# A nanobody interface on an EFTu/EF1A C-terminal domain protein

A phenylalanine on a target loop offers its ring to several nanobody side chains at once. Nearby strands and loops complete this site on the target, a translation elongation factor EFTu/EF1A C-terminal domain-containing protein. All structures and outcomes described here are computed predictions, not experimental measurements.

Target sequence: MKKIAGVSLYFLTEAEGGQKGLITEDFSTPVVFDVDQDLRFGLWSVVVKLHCKPSELRQAQGELYYLFHDSTEVPHHLLEPGNTFSLKTNRTIAKGRIESIIEK

Starting nanobody: QLQLVESGGGLVQPGGSLRLSCAASGFDFDDYEMAWVRQPHGKGLEYIATISWDGRFKWYSDSVKGRFTISRDNAKNTLYLQMNSLKPEDTAMYYCARLGGYGDEPGIAYKGQGTQVTVSS

Structure prediction before any mutation:
Amino acid sequence: MKKIAGVSLYFLTEAEGGQKGLITEDFSTPVVFDVDQDLRFGLWSVVVKLHCKPSELRQAQGELYYLFHDSTEVPHHLLEPGNTFSLKTNRTIAKGRIESIIEK
Amino acid sequence: QLQLVESGGGLVQPGGSLRLSCAASGFDFDDYEMAWVRQPHGKGLEYIATISWDGRFKWYSDSVKGRFTISRDNAKNTLYLQMNSLKPEDTAMYYCARLGGYGDEPGIAYKGQGTQVTVSS
């Protein structure tokens, strides 16, 4: 079952430790929720679909779901309005917040 | 030039083992989650394993869990897949992939040209 969340995002500048350049298309990356900083539920990739390119303030709205959403180990419960998260490579490329749940 | 070059495929009998390698160049290898994906002839791509940039977190599809092991050596910019207890249904083209994109396949930014694995008596 694919659980889809509406999200707001801020893309960190290179000076803030983010990646070079600005992501302007849909992408995927691991997510770390602030309530699960110790990764008790593992490290899982999400697909992020941007509604529009990020603004000049590096803000965007979009939709997010787990890449392997059919796996029983995926922590779908972390997709809950109000939860904040970081999108990660070796760097933190964006910070975000779950704004809504858009069930399949 | 970004390159992912797979090697180590071949013909092997059921129950056998192979180790695939993927040499990466043209990007900062240790910044990215990597994957092995496979495509059986005439079928779509299937994710089989992923590994975090530092190697600490791994995922396996149910079809290979317990039989395959993904690993990486960031000092050598190389991704590996150890395949044990091979079955005929593992026959496919195997691709090394850099994750973090979206295209024809969700999650894949770049994919190599592949190495063929054939499991047959």

Numbering runs sequentially along each chain, not by an antibody scheme, and residues belong to the nanobody unless marked as the target's. At the start, Tyr47, Thr50 and Trp59 gather around that ring, target Phe68. Of the three binding loops, CDR1 reaches target Ser45 and Asn90, CDR2 covers the surface around target Leu43, and CDR3 runs past target Ser28. Each candidate is made from, and compared with, the template, meaning the best design so far.

## The CDR2 edge and the CDR3 backbone

The first candidate carries Phe57→Met + Gly101→Phe. Phe57 in CDR2 rests against target Leu39, Gly42 and Leu43, while the backbone of Gly101 in CDR3 hydrogen-bonds to target Ser28. Predicted affinity is far lower. The nanobody shifts, Met57 retains only target Leu39, and Phe101 grazes target Phe27 and Ser28 without the hydrogen bond. Either swap could be responsible.

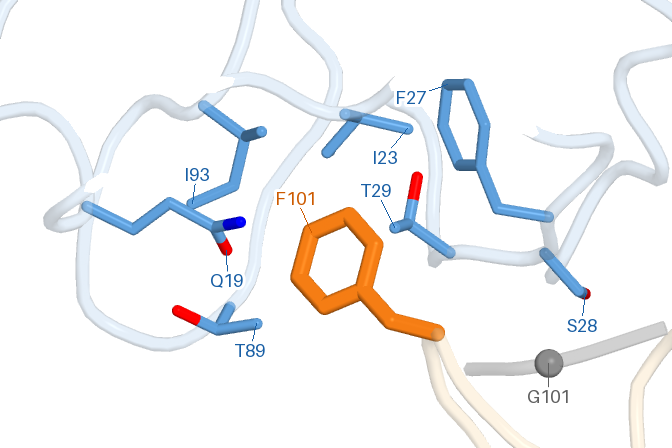
Gly101→Phe near target Phe27, Ser28 and Thr29, with the old residue gray, the new one orange and target residues blue. Throughout, dashed lines are the polar contacts of just the one model drawn; the text goes by what most predictions agree on, which may be fewer bonds.

Gly101→Lys changes the same hydrogen-bonding glycine alone, and predicted affinity is lower. Lysine lies against target Phe27, but the bond to target Ser28 disappears. A side chain here probably restricts a backbone shape that glycine adopts easily.

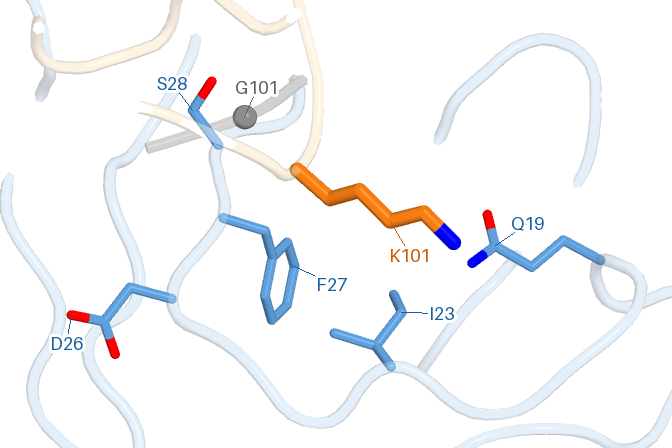
Gly101→Lys beside target Asp26, Phe27 and Ser28.

## CDR1, the framework face and the base of CDR3

Next comes Asp31→Asn + Trp59→Val. Asp31 in CDR1 shares a backbone-to-backbone hydrogen bond with target Asn90, and Trp59, on the strand after CDR2, contacts target Trp44 and Phe68. Predicted affinity is higher, and this candidate becomes the template. Asn31 keeps the backbone bond and adds packing and another hydrogen bond with target Asn90, while valine retains both aromatic partners.

The nanobody also resettles: Tyr32 meets target Thr89, Glu33 meets target Pro30 and Ser61 meets target Phe68, although Gly101 loses its hydrogen bond and Tyr102 leaves target Asp26 and Val47. Less bulk at position 59 may permit this seating, but neither swap can be credited separately.

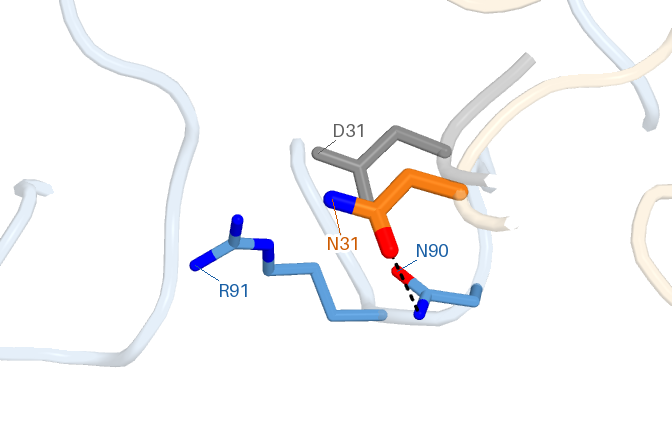
Asp31→Asn beside target Asn90 and Arg91.

Leu99→Gln alters the base of CDR3, where leucine leans against target Ser28. The result is higher predicted affinity, and Gln99 joins Asn31 and Val59 in the template. Glutamine hydrogen-bonds to the serine, suggesting that an amide suits this polar spot better than a hydrocarbon, even though Tyr102 loses contact with target Leu22.

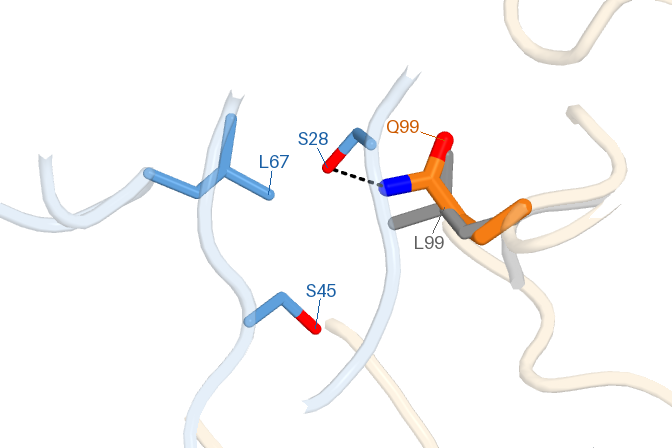
Leu99→Gln with target Ser28, Ser45 and Leu67.

## The aromatic residues of CDR2

Trp53→Phe replaces a ring system that spans target Pro30, Lys88, Thr89 and Asn90. Predicted affinity is much lower. Phenylalanine finds no lasting partner on the target, so the reach and area of the indole seem to matter beyond its aromatic character.

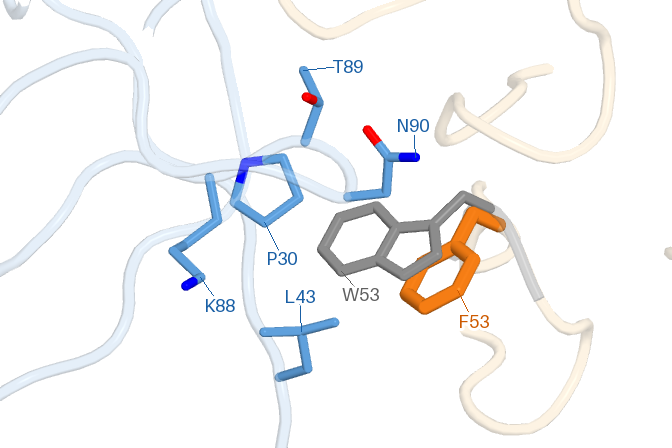
Trp53→Phe among target Pro30, Leu43, Lys88, Thr89 and Asn90.

Phe57→Met now appears alone, at the position covering target Leu39, Gly42 and Leu43. It gives far lower predicted affinity. Methionine loses target Leu39, and a new hydrogen bond from Asp62 to the backbone of target Thr72 does not compensate. A flat, rigid ring probably covers this patch better than a flexible chain.

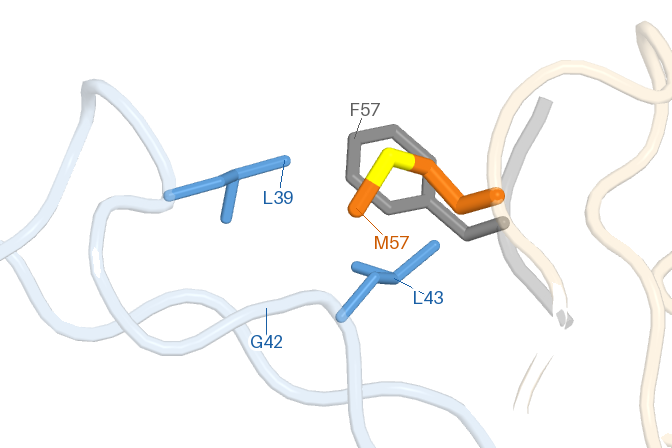
Phe57→Met beside target Leu39, Gly42 and Leu43.

## Polar contacts of CDR1 and CDR3

In Glu33→Lys + Pro106→Ala, the original CDR1 glutamate touches target Pro30 and hydrogen-bonds to target Ser45, while the CDR3 proline rests on target Glu25. Predicted affinity is far lower. The complex cannot be modelled reliably, so its contacts are unknown. Reversing the charge removes a hydrogen-bond acceptor, and losing proline may loosen the loop; either could contribute.

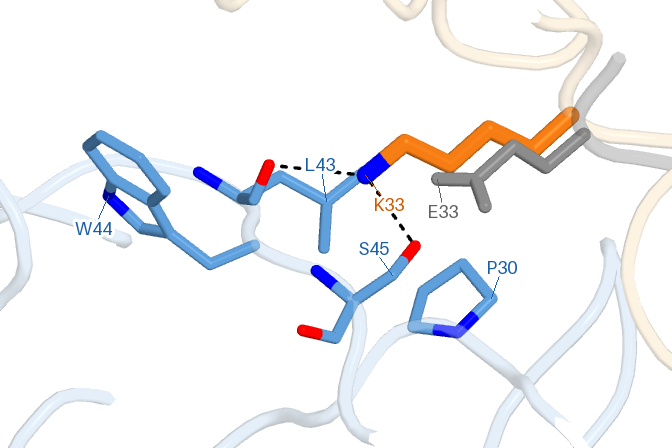
Glu33→Lys with target Pro30, Leu43, Trp44 and Ser45.

Asn31→Asp + Gln99→Leu restores two starting residues, replacing the amides that meet target Asn90 and Ser28, respectively. This candidate has much lower predicted affinity. Leu99 touches the serine without a hydrogen bond, whereas Asp31 keeps the contacts with target Asn90 and even adds a bond. The contacts point toward position 99, though a cost from the charge at position 31 remains possible.

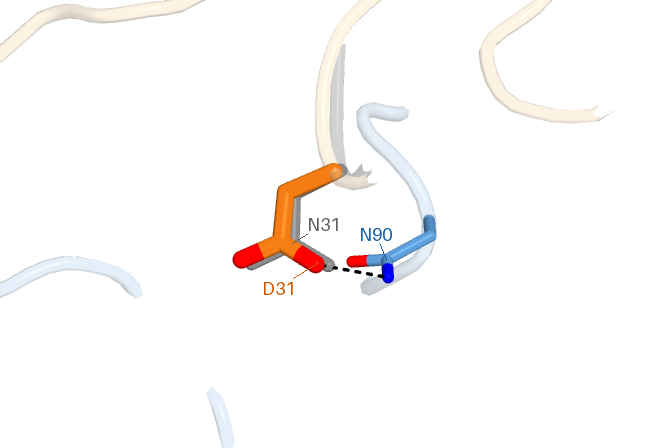
Asn31→Asp beside target Asn90.

## CDR2 and its flanking strands

Thr50→Trp + Trp53→Tyr changes the threonine that touches target Phe68 from the strand before CDR2, along with the indole bridging target Pro30 and Lys88 to Asn90. Predicted affinity comes out far lower. Trp50 reaches target Pro30, Leu43, Ser45 and Phe68, but Tyr53 holds only target Thr89 and Asn90. The nanobody moves, and Asn31 and Tyr32 lose their partners. Added contact in the centre apparently cannot make up for these losses.

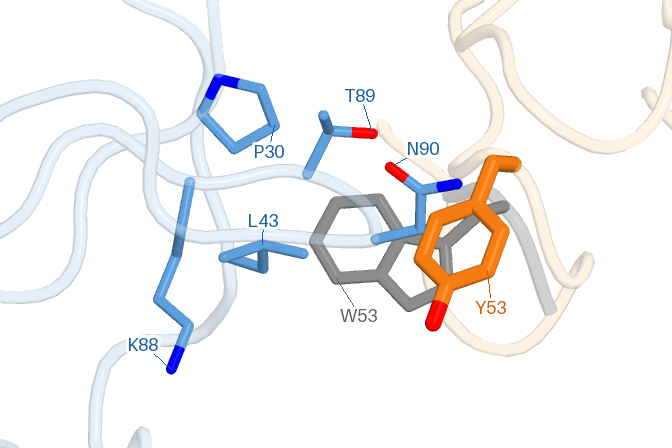
Trp53→Tyr among target Pro30, Leu43, Lys88, Thr89 and Asn90.

Val59→His acts on the side chain lying against target Trp44 and Phe68. Predicted affinity is lower. Histidine keeps both partners and hydrogen-bonds to the backbone of target Leu43, yet Lys65 loses its salt bridge with target Glu73 and Tyr102 leaves target Phe11 and Ile93. These losses elsewhere may outweigh the local gain.

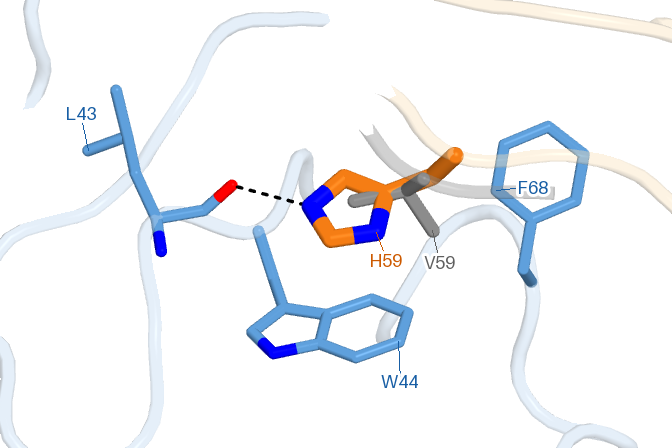
Val59→His with target Leu43, Trp44 and Phe68.

Thr50→Val + Ser52→Val removes two hydroxyls, from the threonine against target Phe68 and from a CDR2 serine that only brushes target Leu43. Far lower predicted affinity follows. Val50 retains its partner, Val52 skims target Pro30 and Leu43, and Tyr102 loses target Phe11. Such modest contact changes do not explain the size of the drop.

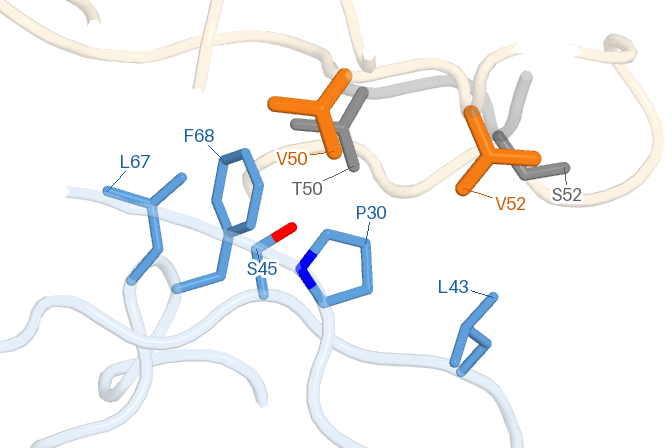
Thr50→Val + Ser52→Val near target Pro30, Leu43 and Phe68.

## CDR1 and CDR3 along the target's loops

Asn31→Lys puts a long, positive side chain where asparagine nestles against target Asn90, their backbones hydrogen-bonded. Predicted affinity is much lower, and no dependable binding geometry emerges. Repulsion from nearby target Arg91 is one possible cause, but there are no contacts to confirm it.

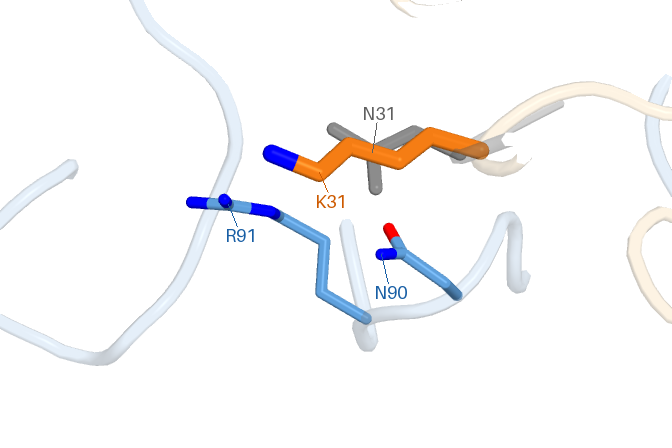
Asn31→Lys with target Asn90 and Arg91.

Tyr32→Arg + Ala109→Arg replaces a CDR1 ring resting on target Thr89 and a CDR3 alanine with no consistent target partner. The pair yields far lower predicted affinity. Arg32 only grazes target Gln19, Arg109 remains unengaged, and the backbone bond between Asn31 and target Asn90 is lost. Disturbance of CDR1 is a plausible reason, although an indirect effect of Arg109 cannot be excluded.

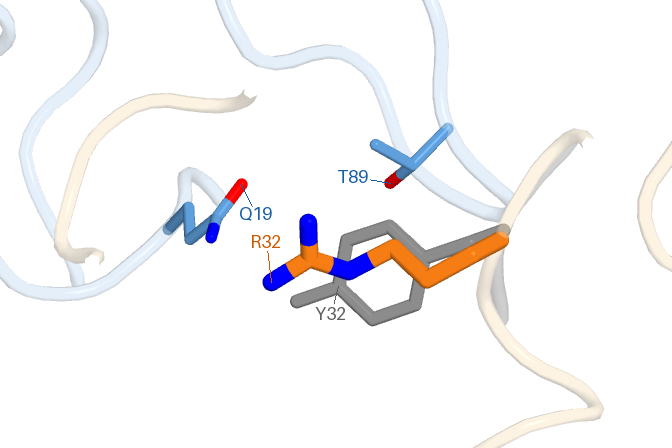
Tyr32→Arg near target Gln19 and Thr89.

Gly101→Ser adds a small side chain to the CDR3 glycine, which in this template lightly contacts target Gln19 and Phe27. Predicted affinity is lower. Serine makes only marginal contact with target Asp26 and Phe27, while neighbouring Tyr102 loses target Phe11. As with lysine, the cost may lie in altering the loop's shape.

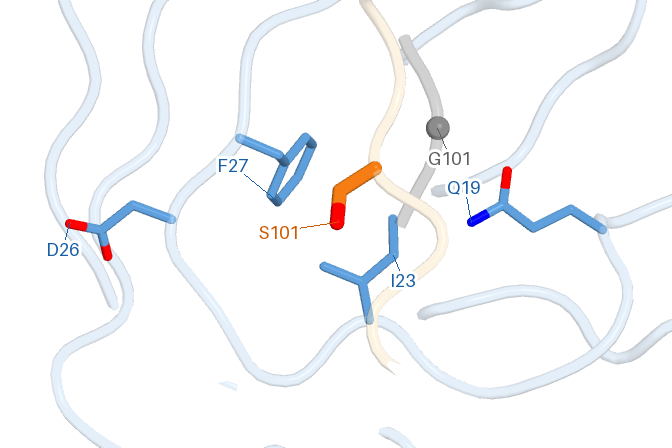
Gly101→Ser among target Gln19, Ile23, Asp26 and Phe27.

## The surface around target Leu43

Thr50→Glu + Val59→Ile changes two neighbours of target Phe68, the second of which also touches target Trp44. Here predicted affinity is far lower. Those contacts persist, and Glu50 adds a hydrogen bond to target Ser45, but the nanobody repositions and Asn31 and Tyr32 separate from the target. The same separation accompanies Trp50, suggesting that bulk at position 50 unseats CDR1, though neither swap is tested alone.

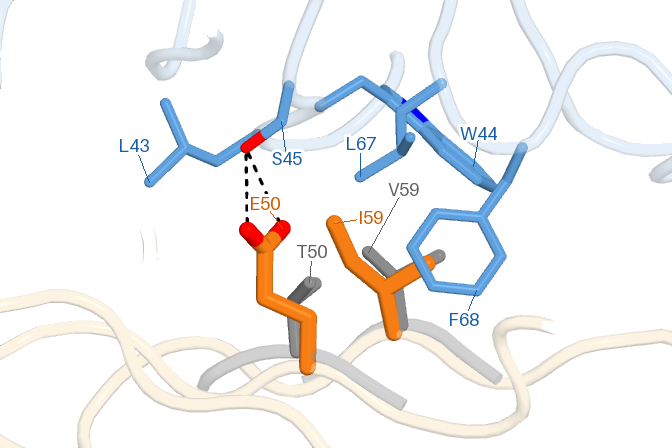
Thr50→Glu + Val59→Ile near target Trp44, Ser45 and Phe68.

Trp53→Glu substitutes a carboxylate for the indole lying across target Pro30, Lys88, Thr89 and Asn90. Predicted affinity is much lower, and the nanobody cannot be placed with confidence. Any attraction to the target lysine seems insufficient to replace the broad packing surface that phenylalanine also fails to supply.

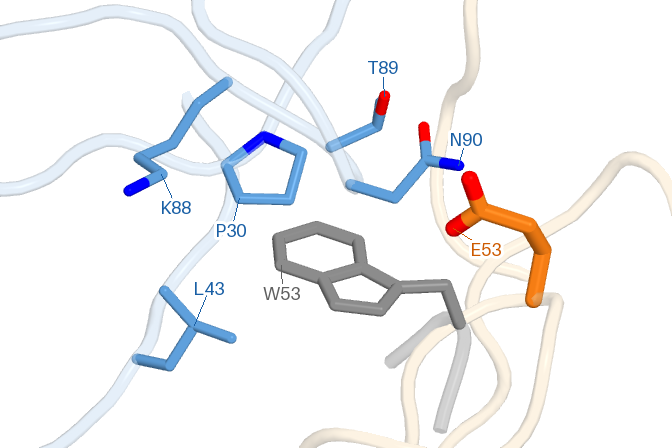
Trp53→Glu with target Pro30, Leu43, Lys88, Thr89 and Asn90.

Phe57→Leu + Gly101→Ile changes the ring over target Leu39, Gly42 and Leu43, together with the glycine near target Gln19 and Phe27. The candidate's predicted affinity is far lower. Its placement is too uncertain to assign contacts, but the single swaps at these positions suggest that both losing the ring and constraining the loop could contribute.

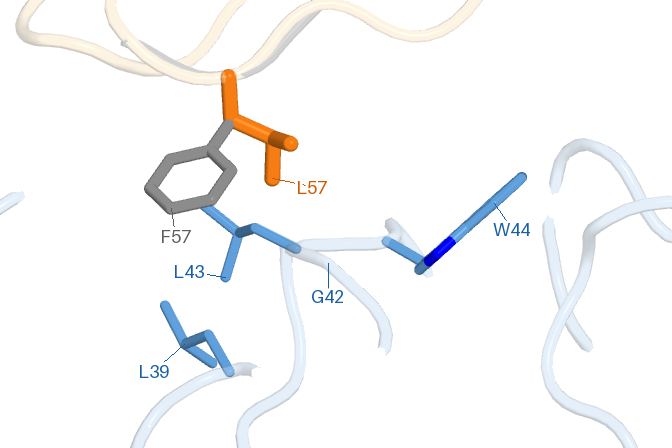
Phe57→Leu, with the variant laid onto the template's pose, beside target Leu39, Gly42, Leu43 and Trp44.

## The whole interface

The best design overall carries Asp31→Asn + Trp59→Val + Leu99→Gln. Its predicted affinity is far higher than that of the starting nanobody, and its interface is modelled with confidence.

Final nanobody: QLQLVESGGGLVQPGGSLRLSCAASGFDFDNYEMAWVRQPHGKGLEYIATISWDGRFKVYSDSVKGRFTISRDNAKNTLYLQMNSLKPEDTAMYYCARQGGYGDEPGIAYKGQGTQVTVSS

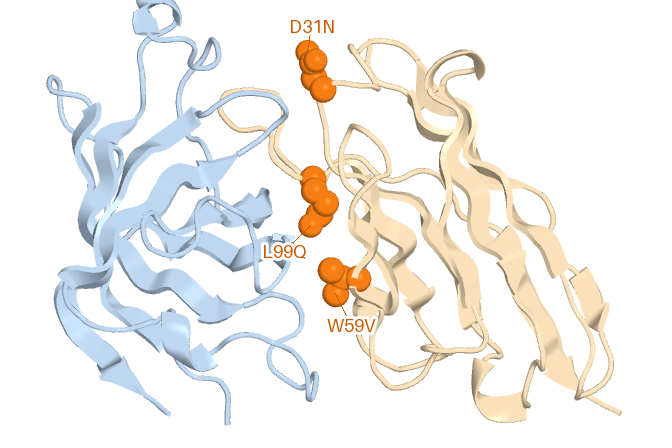
The final complex, with the target pale blue, the nanobody pale orange and side chains that differ from the start as orange spheres.

The predictions favor two aromatic anchors in CDR2: tryptophan at 53 across target Pro30 and Lys88 to Asn90, and phenylalanine at 57 over target Leu39, Gly42 and Leu43. Around target Phe68, they favor compact Thr50 and Val59 alongside Tyr47 and Ser61, with Lys65 pairing with target Glu73 nearby. In CDR1, the preferred arrangement has Asn31 backbone-bonded to target Asn90, Tyr32 against target Thr89, and Glu33 hydrogen-bonded to target Ser45.

In CDR3, the predictions favor a hydrogen-bonding glutamine at 99 for target Ser28 and glycine at 101. This loop also makes backbone bonds from Gly100 to target Ser28 and from Gly103 to target Leu22, and sets Tyr102 among target Phe11, Gln19, Ile23 and Ile93, although those three nanobody positions are not varied.

The swaps to avoid, on these predictions, are those that replace either CDR2 anchor, add a side chain at 101, or put lysine at 31 or histidine at 59. Positive charge at 32 or 33 and replacement of Thr50 also look unfavorable, on the weaker evidence of paired swaps. An extra local contact appears to be worth little when it costs the interface its established contacts elsewhere.